Reading an antibody interface on ClpS

A methionine on a helix of ClpS, the ATP-dependent Clp protease adapter protein from Turicimonas muris, lies among the aromatic side chains of our starting antibody Fv. Around it are acidic and hydrophobic residues on helices and loops. Every structure and every change in binding here is computed, not measured.

Target: MSCSQTGSSTRVKPKVKPYKRPNRWSVILHNDDVTTMEFVVMLLKEVFGKSTEDAMTIMLKVHEEGRGVAGIYSKDLAETKMMKSREMARAEGYPLKITIEENE

Starting design: VH: QVQLVQSGAEVKKPGASVKVSCKASGYNFTDSFIVWVRQAPGQGLEWMGDLNLAIGRAFYSENFKGRVTMTRDTSTSTVYMELSSLRSEDTAVYYCARRLSRWHVPAHWGQGTLVTVSS VL: DIQMTQSPSSLSASVGDRVTITCQASQDTSGFVSWYQQKPGKAPKLLIYYASLLDDGVPSRFSGSGSGQDYTLTISSLQPEDFATYYCLQKGIRTSTFGQGTKLEIK

Structure prediction before any mutation:
């Protein structure tokens, strides 16, 4: 006598272990010709908690290299910070591109 | 060579408006910001506002309570500052200035335009 | 809006003196402070931007320093052509604010 088993879902997330996983997502700021340096520094300090010195370093990297890492977080937090940053940029009329990417 | 040439001196009565022009040459007009600064006789410099020429966005000092408007005409490479509801304390030299890049500091200045408001 | 308190309002000094002028902001400016020199009847001239960067053609006796709320312009050995009025300018996200100026006079 065979019993058929009906799966309620074809995708079941693994159970969360009590041990927290490391942060694996970078939030990336991309260079453009319009967004001012003082806006980027303010953004890095207020959204990403950077010191003035670190914010200036990241801002200069974005300017010189075309992109810079604003911070590294869990996926959900990285998405939240990306969306907040974009909202703040668009509120000022800036085209600043912010993306996230998974590390390694 | 970058040049900013402003319109000539003006005499106005209280309650009138003035429109000062700033004609730019020697650089790509749309790659910059134009800043307006005034200086009353014997007084310091006062920031009035700026206009980002790439996106047409202006920011104004609250000290003018919406009396100031900054516009551009790309076909003539000219920026305008209009100040309305003039008062005697608006008597000043009005400067336009251009920042050299996205760095947001004025470095090239017009010659100034004296506006005198008297009854 | 950020207030910029510039001091002193006037200063008498001799050629060769070291001169220091300060600006204090009401809030952290993240180093977005510049310094201008103005002579009578002339438009201002940029000296220093982003707190410490010397504009092209400005003599090396001029220097800027500071961070946060406190910024300083220094002239290491005063020359006759340095007698002028000096202004700091703070640039914020939307607005800018000049200090009230420091008139530097020959003693």
């Amino acid at each position: 006598m065979s019993c058929s088993q009906t799966g309620s879902s074809t995708r079941v997330k693994p159970k969360v272990k009590p041990y927290k996983r490391p942060n694996r997502w970078s939030v990336i700021l991309h260079n453009d010709d319009v967004t001012t340096m003082e806006f980027v520094v303010m953004l890095l300090k207020e959204v990403f908690g950077k010191s003035t010195e670190d914010a200036m370093t990241i801002m200069l990297k974005v300017h010189e290299e075309g992109r810079g890492v604003a911070g590294i977080y869990s996926k959900d937090l990285a998405e939240t910070k990306m969306m907040k940053s974009r909202e703040m940029a668009r509120a000022e009329g800036y085209p600043l591109k912010i993306t996230i990417e998974e590390n390694e | 060579q970058v040049q900013l040439v402003q319109s000539g001196a003006e005499v106005k009565k209280p309650g009138a408006s003035v429109k000062v022009s700033c004609k730019a040459s020697g650089y790509n007009f749309t790659d910059s910001f134009i800043v307006w600064v005034r200086q009353a006789p014997g007084q310091g410099l006062e920031w009035m506002g700026d206009l980002n020429l790439a996106i047409g966005r202006a920011f104004y000092s609250e000290n003018f309570k919406g009396r100031v408007t900054m516009t551009r005409d790309t076909s003539t490479s000219t920026v305008y500052m209009e100040l309305s509801s003039l008062r005697s304390e608006d008597t000043a030299v009005y400067y336009c200035a251009r920042r050299l890049s996205r760095w947001h500091v004025p470095a090239h200045w017009g010659q100034g335009t004296l506006v005198t408001v008297s009854s | 809006d950020i207030q910029m308190t510039q001091s002193p309002s006037s200063l008498s000094a001799s050629v060769g003196d070291r001169v220091t002028i300060t600006c204090q902001a009401s809030q952290d400016t993240s180093g977005f402070v510049s310094w201008y020199q103005q002579k009578p009847g002339k438009a201002p001239k940029l000296l220093i931007y982003y707190a410490s960067l010397l504009d092209d053609g400005v003599p090396s006796r001029f220097s800027g320093s500071g961070s946060g709320q406190d910024y300083t312009l220094t002239i290491s050995s005063l020359q006759p052509e340095d007698f002028a009025t000096y202004y700091c300018l703070q640039k914020g996200i939307r607005t800018s604010t000049f200090g009230q100026g420091t008139k530097l006079e020959i003693k």

Numbering runs sequentially along each chain. Binder residues carry VH or VL, and unlabelled residues belong to the target. Each round edits the incumbent, the best design so far, and is judged against it.

Round 1. Problem: Does changing VH alanine 54 to leucine and VH arginine 102 to asparagine help or hurt? Solution: Neither; predicted binding is about the same, and the starting design stays. VH Leu54 gains a contact with Val34. In CDR-H3, VH Arg102 hydrogen-bonds to Asn31 and the Asp32 backbone and rests against Asp33 and Val34. The shorter asparagine gives up Asn31, keeps the rest, and adds backbone hydrogen bonds with Thr35 and Met37. Extra contacts need not bring a net gain.

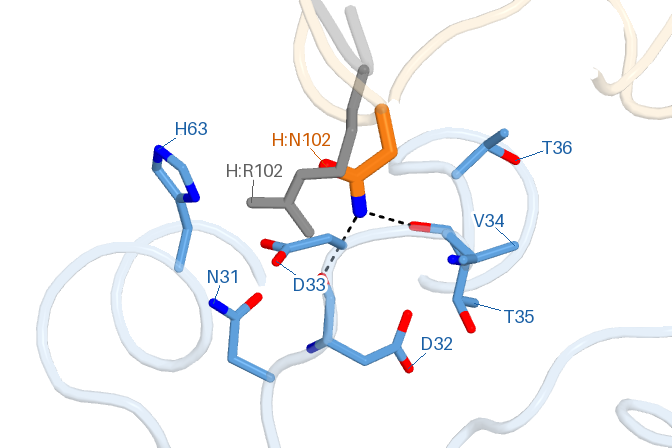
VH arginine 102 to asparagine beside Asn31 through Thr36, with the old side chain gray, the new one orange and target residues blue. Only one of the repeated predictions is pictured each time, with dashes for its possible hydrogen bonds; the text goes by what most predictions agree on, which may be fewer bonds.

Round 2. Problem: Does changing VH isoleucine 55 to proline, VL serine 30 to leucine, VL phenylalanine 32 to leucine and VL arginine 94 to glycine compromise binding? Solution: Yes, severely, the prediction says. The variant has no reliable placement, so only the old contacts can guide us. VH Ile55 covers Val34 and Gly93, VL Ser30 hydrogen-bonds to Lys45, VL Phe32 lies against Met37, Glu38 and Val41, and VL Arg94 pairs with Glu92. Lost packing or lost charge could be responsible.

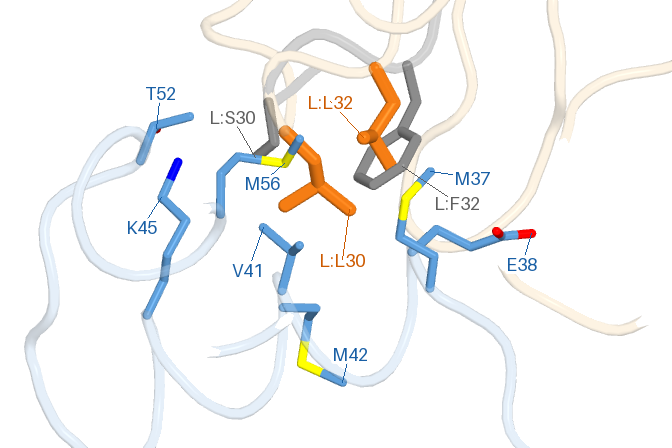
VL serine 30 to leucine and VL phenylalanine 32 to leucine, with Met37, Glu38, Val41, Met42 and Lys45.

Round 3. Problem: What's the binding verdict on VL aspartate 28 to leucine with VL lysine 91 to tyrosine? Solution: Unfavorable: much weaker predicted binding. In the incumbent, VL Asp28 forms a salt bridge with Lys45, and VL Lys91 with Glu38. Neither replacement is charged. Leaving Glu38 without this partner is a plausible cost, though the docking is too uncertain to confirm it.

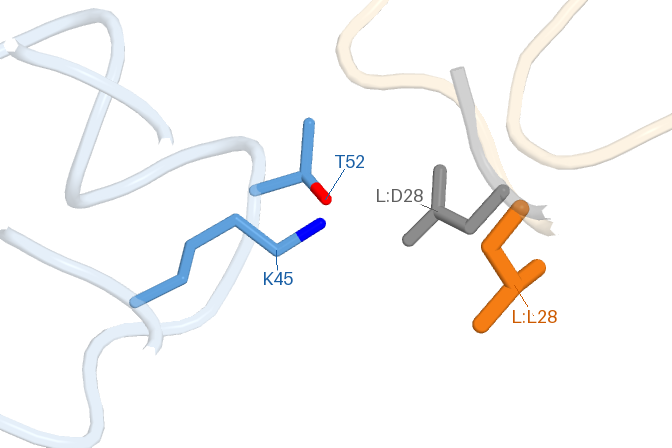
VL aspartate 28 to leucine near Lys45 and Thr52, overlaid on the incumbent's pose.

Round 4. Problem: Could VH asparagine 52 to glutamate with VH arginine 57 to asparagine weaken the interaction? Solution: Yes, it is expected to weaken it greatly, and no dependable complex emerges. In CDR-H2, VH Asn52 only grazes Val34, while VH Arg57 leans on Glu92 and hydrogen-bonds to its backbone. Asparagine may fall short of Glu92, and the pair makes the binder more negative opposite an acidic surface.

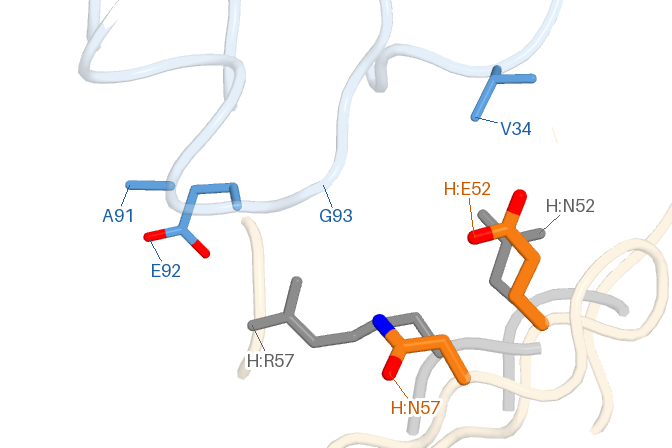
VH arginine 57 to asparagine and VH asparagine 52 to glutamate near Val34 and Glu92, overlaid on the incumbent's pose.

Round 5. Problem: Do VH asparagine 52 to methionine, VH arginine 102 to asparagine, VL aspartate 28 to glutamine and VL tyrosine 50 to phenylalanine help or hurt? Solution: They hurt predicted binding badly, leaving the pose unresolved. VH Asn102 was tolerated in round 1, so suspicion falls elsewhere: a longer side chain near Val34, a neutral one opposite Lys45, or the hydroxyl removed from VL Tyr50, which touches Met37.

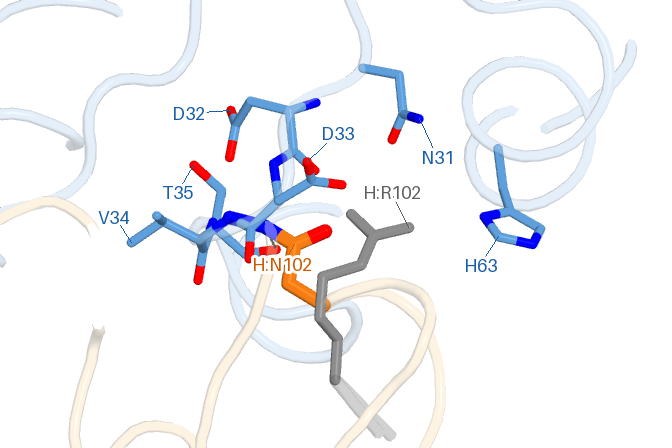
VH arginine 102 to asparagine, with Asn31 through Thr35 and His63.

Round 6. Problem: Does VH tryptophan 103 to tyrosine with VL phenylalanine 32 to lysine compromise binding? Solution: Yes, by a wide predicted margin, with no trustworthy pose. Both original rings press against Met37, and methionine's polarizable sulfur suits aromatic neighbors. One ring shrinks and the other gives way to a charge, which is probably unwelcome beside Met37 and Val41.

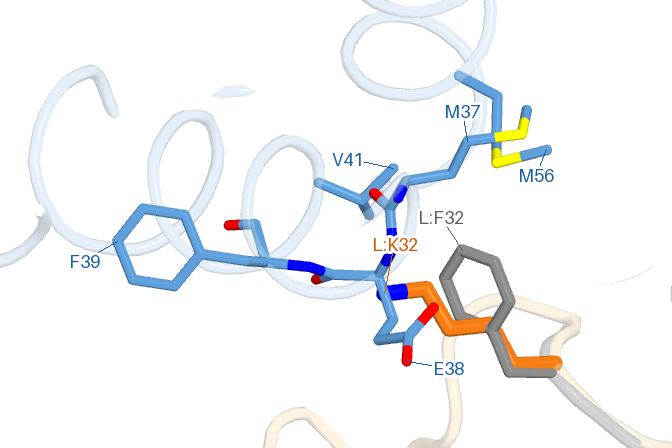
VL phenylalanine 32 to lysine near Met37, Glu38 and Val41, overlaid on the incumbent's pose.

Round 7. Problem: What's the verdict on VH arginine 57 to tyrosine with VL arginine 94 to aspartate? Solution: Strongly unfavorable in the prediction. Both arginines engage Glu92. The new geometry is uncertain, but tyrosine offers no positive charge, and aspartate would be expected to repel the glutamate.

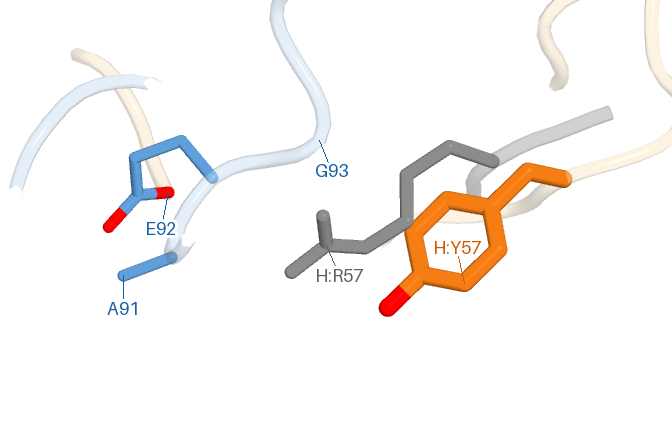
VH arginine 57 to tyrosine beside Ala91, Glu92 and Gly93, overlaid on the incumbent's pose.

Round 8. Problem: Could VH arginine 57 to phenylalanine with VL serine 30 to glutamine weaken the interaction? Solution: Yes, computed binding falls sharply and the placement is doubtful. Phenylalanine's ring cannot supply the hydrogen bond to the Glu92 backbone, and glutamine may not reproduce the serine's bond to Lys45. VH Arg57 now looks important, although it has never been changed alone.

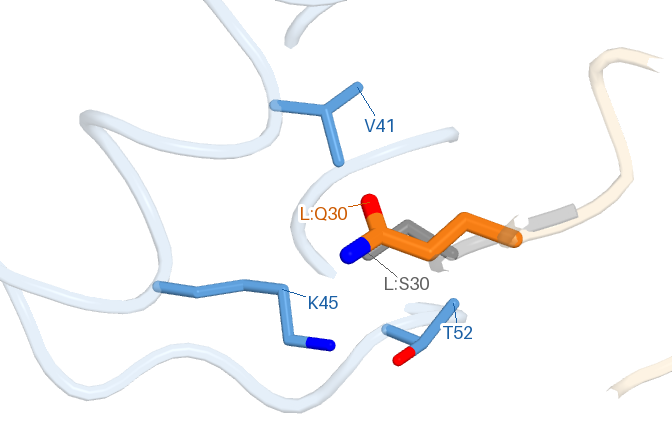
VL serine 30 to glutamine, with Val41, Lys45 and Thr52.

Round 9. Problem: Does VH tryptophan 103 to phenylalanine with VL phenylalanine 32 to lysine help or hurt? Solution: It hurts, with far weaker modelled binding and no settled pose. As in round 6, the aromatic cover of Met37 is reduced. Both variants carry VL Lys32, so we cannot tell whether a smaller ring at VH 103 would suffice by itself.

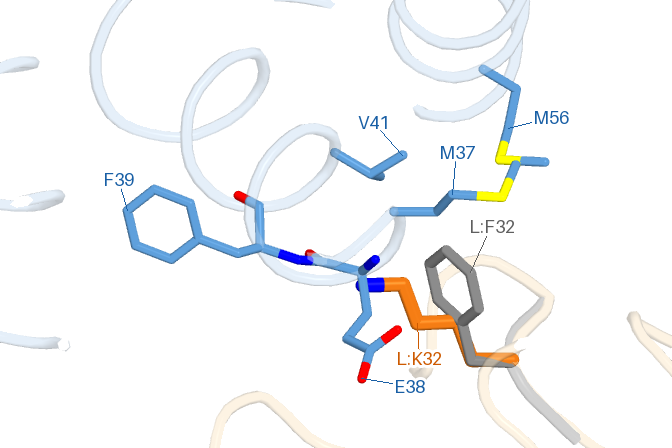
VL phenylalanine 32 to lysine beside Met37, Glu38, Phe39 and Val41, overlaid on the incumbent's pose.

Round 10. Problem: Does VH tryptophan 103 to leucine with VL isoleucine 93 to glutamate compromise binding? Solution: Yes, heavily in the model, which cannot place the variant with confidence. VL Ile93, in CDR-L3, nestles against Glu38, Phe39 and Met42. Glutamate would bring a charge to that greasy patch, next to a like charge, while leucine offers Met37 less surface than tryptophan.

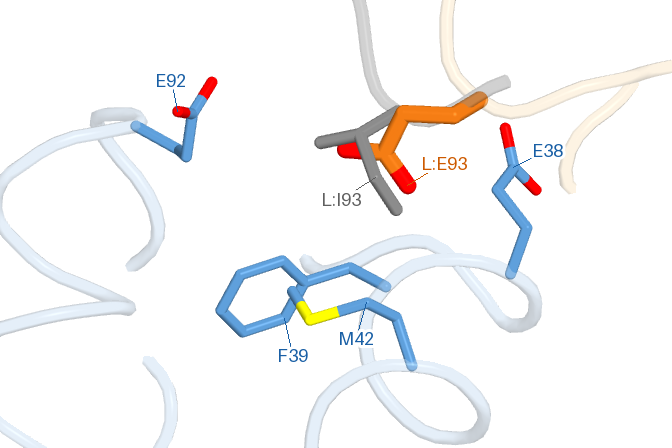
VL isoleucine 93 to glutamate, with Glu38, Phe39, Met42 and Glu92.

Round 11. Problem: What's the verdict on VH arginine 102 to tyrosine with VL lysine 91 to arginine? Solution: Unfavorable: weaker predicted binding, though less drastically so, and an uncertain pose. Arginine preserves the positive charge facing Glu38. The likelier culprit is tyrosine, whose rigid ring may fit poorly where VH Arg102 bonds to Asn31 and Asp32.

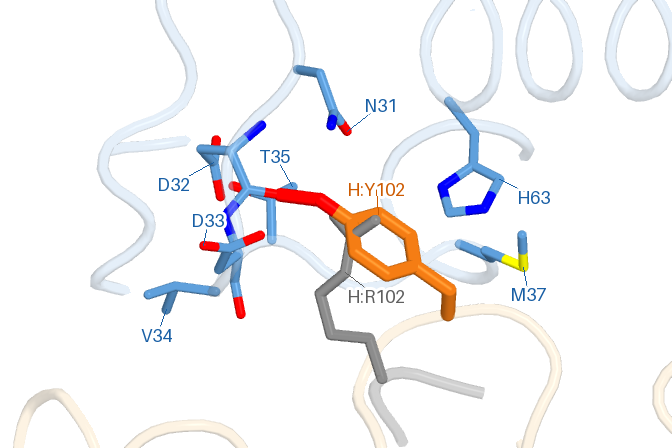
VH arginine 102 to tyrosine, with Asn31 through Thr35 and Met37.

Round 12. Problem: Could VH asparagine 52 to threonine, VH arginine 102 to asparagine, VH histidine 104 to threonine and VL lysine 91 to arginine weaken the interaction? Solution: Unlikely; they are predicted to strengthen it, and all four enter the new incumbent. VH Asn102 again bonds to the backbone of Asp32, Thr35 and Met37. VL Arg91 keeps the Glu38 salt bridge, with less packing. VH Thr52 only brushes Val34, and VH 104 has no lasting contact before or after. Since VH Asn102 brought no net gain in round 1, the credit belongs to the combination.

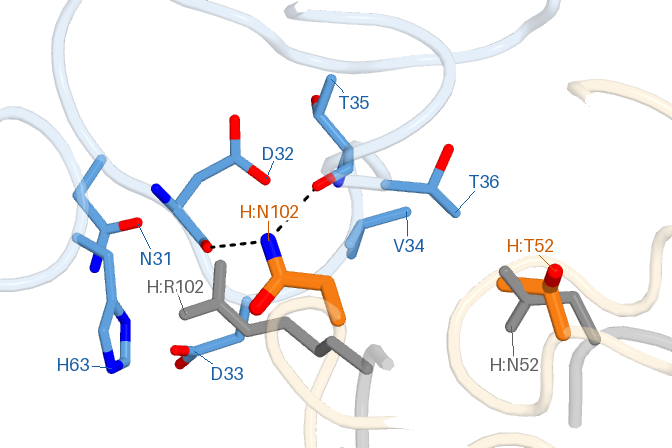
VH arginine 102 to asparagine and VH asparagine 52 to threonine, with Asn31 through Thr36.

Round 13. Problem: Does VH tryptophan 103 to threonine with VL aspartate 28 to threonine help or hurt? Solution: It hurts predicted binding greatly, and no convincing pose remains. In this incumbent, VH Trp103 spans Met37, Leu60 and His63 and hydrogen-bonds to His63. Threonine is probably too small to do that job. The other edit removes the charge that pairs with Lys45.

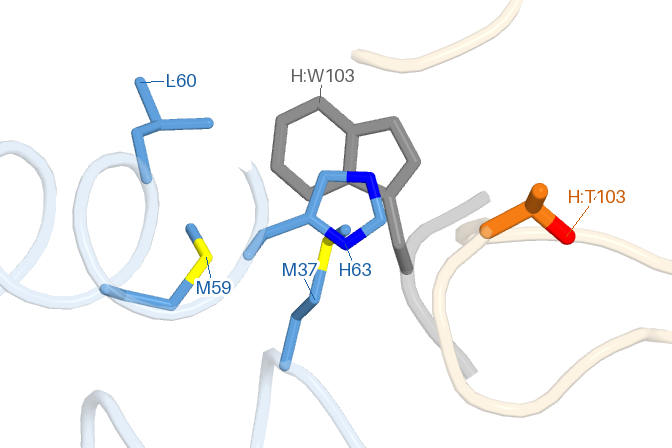
VH tryptophan 103 to threonine, with Met37, Met59, Leu60 and His63.

Round 14. Problem: Does VH phenylalanine 59 to leucine with VL tyrosine 50 to methionine compromise binding? Solution: No, it's a predicted improvement, and both edits are carried forward. In CDR-L2, VL Met50 keeps the tyrosine's contact with Met37 and also reaches Met56. A flexible, nonpolar chain may settle well among the target's methionines. VH Phe59 only skims Glu92 and Tyr94, and leucine makes no persistent contact, so any contribution from it is unexplained.

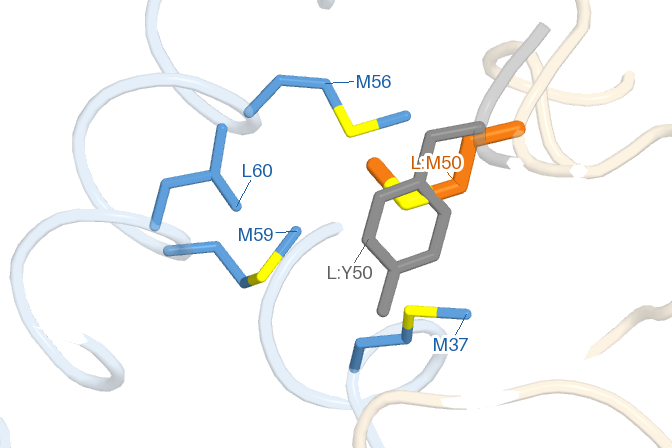
VL tyrosine 50 to methionine, with Met37, Met56, Met59 and Leu60.

Round 15. Problem: What's the verdict on VH aspartate 31 to asparagine with VL serine 30 to leucine? Solution: Favorable: stronger predicted binding, and both edits join the incumbent. VH Asp31 sits close to Asp33, so neutral asparagine probably relieves repulsion. VL Leu30 trades the Lys45 hydrogen bond for packing against Glu38 and Met42, and VL Phe32 gains Met59. Meanwhile VL Asp28 loses its Lys45 salt bridge, VL Met50 leaves Met37, and VH Phe33 leaves Val34. Polar contacts with Lys45 thus appear dispensable, and round 2's setback probably came from its other edits.

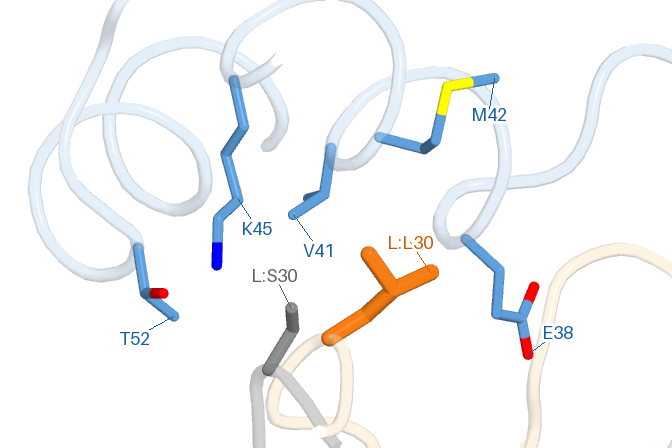
VL serine 30 to leucine, with Glu38, Val41, Met42 and Lys45.

Round 16. Problem: Could VL arginine 91 to lysine with VL glycine 92 to tryptophan weaken the interaction? Solution: Yes, the expected loss is large. The Glu38 salt bridge disappears, and VL Trp92, like the glycine, scarcely meets Glu38. VL Leu30 picks up Val41 and Lys45, but VL Phe32 loses Met59. Lysine made that salt bridge in the starting design, so the bulky tryptophan may be distorting the loop.

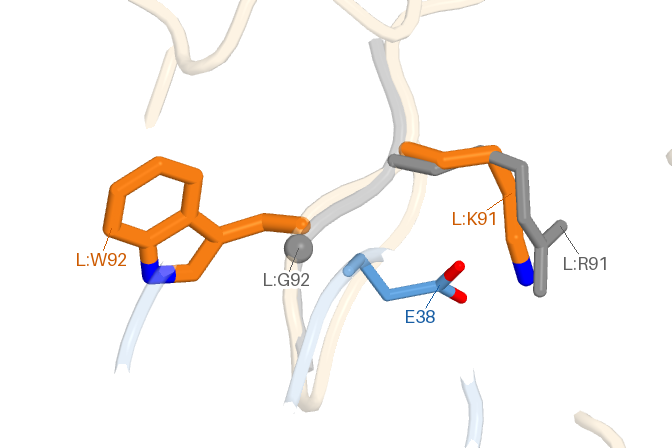
VL arginine 91 to lysine and VL glycine 92 to tryptophan, beside Glu38.

Round 17. Problem: Does VH threonine 104 to lysine with VL methionine 50 to tyrosine help or hurt? Solution: It hurts, and the predicted drop is steep. VL Tyr50 keeps Met56 and regains Met37, VH 104 stays at the fringe of Met37, and VH Asn102 loses its packing against Val34. These small shifts hardly explain the result, though it agrees with round 14 in favoring methionine at VL 50.

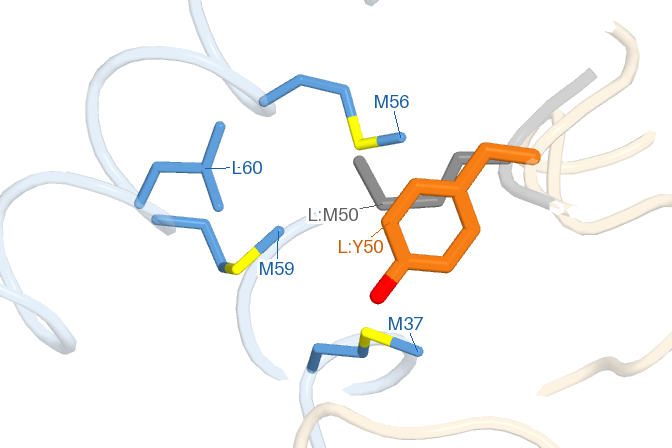
VL methionine 50 to tyrosine, with Met37, Met56, Met59 and Leu60.

The best design overall comes from round 15, carrying the edits of rounds 12, 14 and 15. Its interface is modelled with confidence, and its predicted binding is far better than the start's.

Final design: VH: QVQLVQSGAEVKKPGASVKVSCKASGYNFTNSFIVWVRQAPGQGLEWMGDLTLAIGRALYSENFKGRVTMTRDTSTSTVYMELSSLRSEDTAVYYCARRLSNWTVPAHWGQGTLVTVSS VL: DIQMTQSPSSLSASVGDRVTITCQASQDTLGFVSWYQQKPGKAPKLLIYMASLLDDGVPSRFSGSGSGQDYTLTISSLQPEDFATYYCLQRGIRTSTFGQGTKLEIK

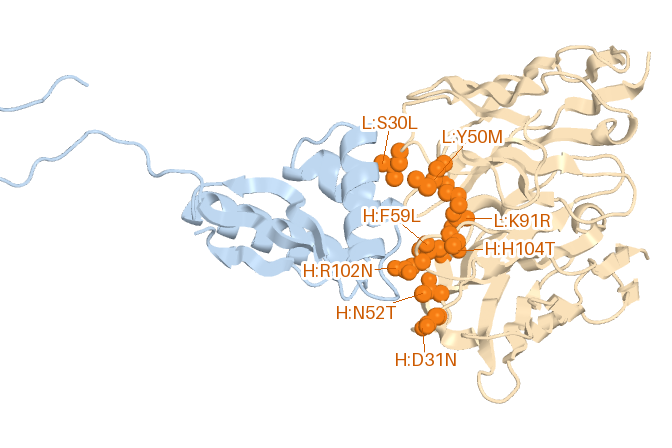
The final complex, with the target pale blue, the binder pale orange and side chains that differ from the start as orange spheres.

What does this target want? Every edit came with others, so the answers are inferences. The predictions favor positive partners for the glutamates: VL Arg91 and VH Arg99 at Glu38, and VH Arg57 and VL Arg94 at Glu92. They favor a compact hydrogen-bonding residue, VH Asn102, along the backbone from Asp32 to Met37, and a neutral one at VH 31 near Asp33.

On the helices, they favor large rings and nonpolar chains: VL Phe32 over Met37, Val41, Met56 and Met59, VH Trp103 against His63, VL Met50 at Met56, and VL Leu30 and VL Ile93 around Met42. VH Phe33 and VH Ile55 cover Thr36 and Val34.

The predictions argue against charges at VL 32 or VL 93, acids facing Asp33 or Glu92, replacing VH Arg57, shrinking VH Trp103, and bulk at VL 92.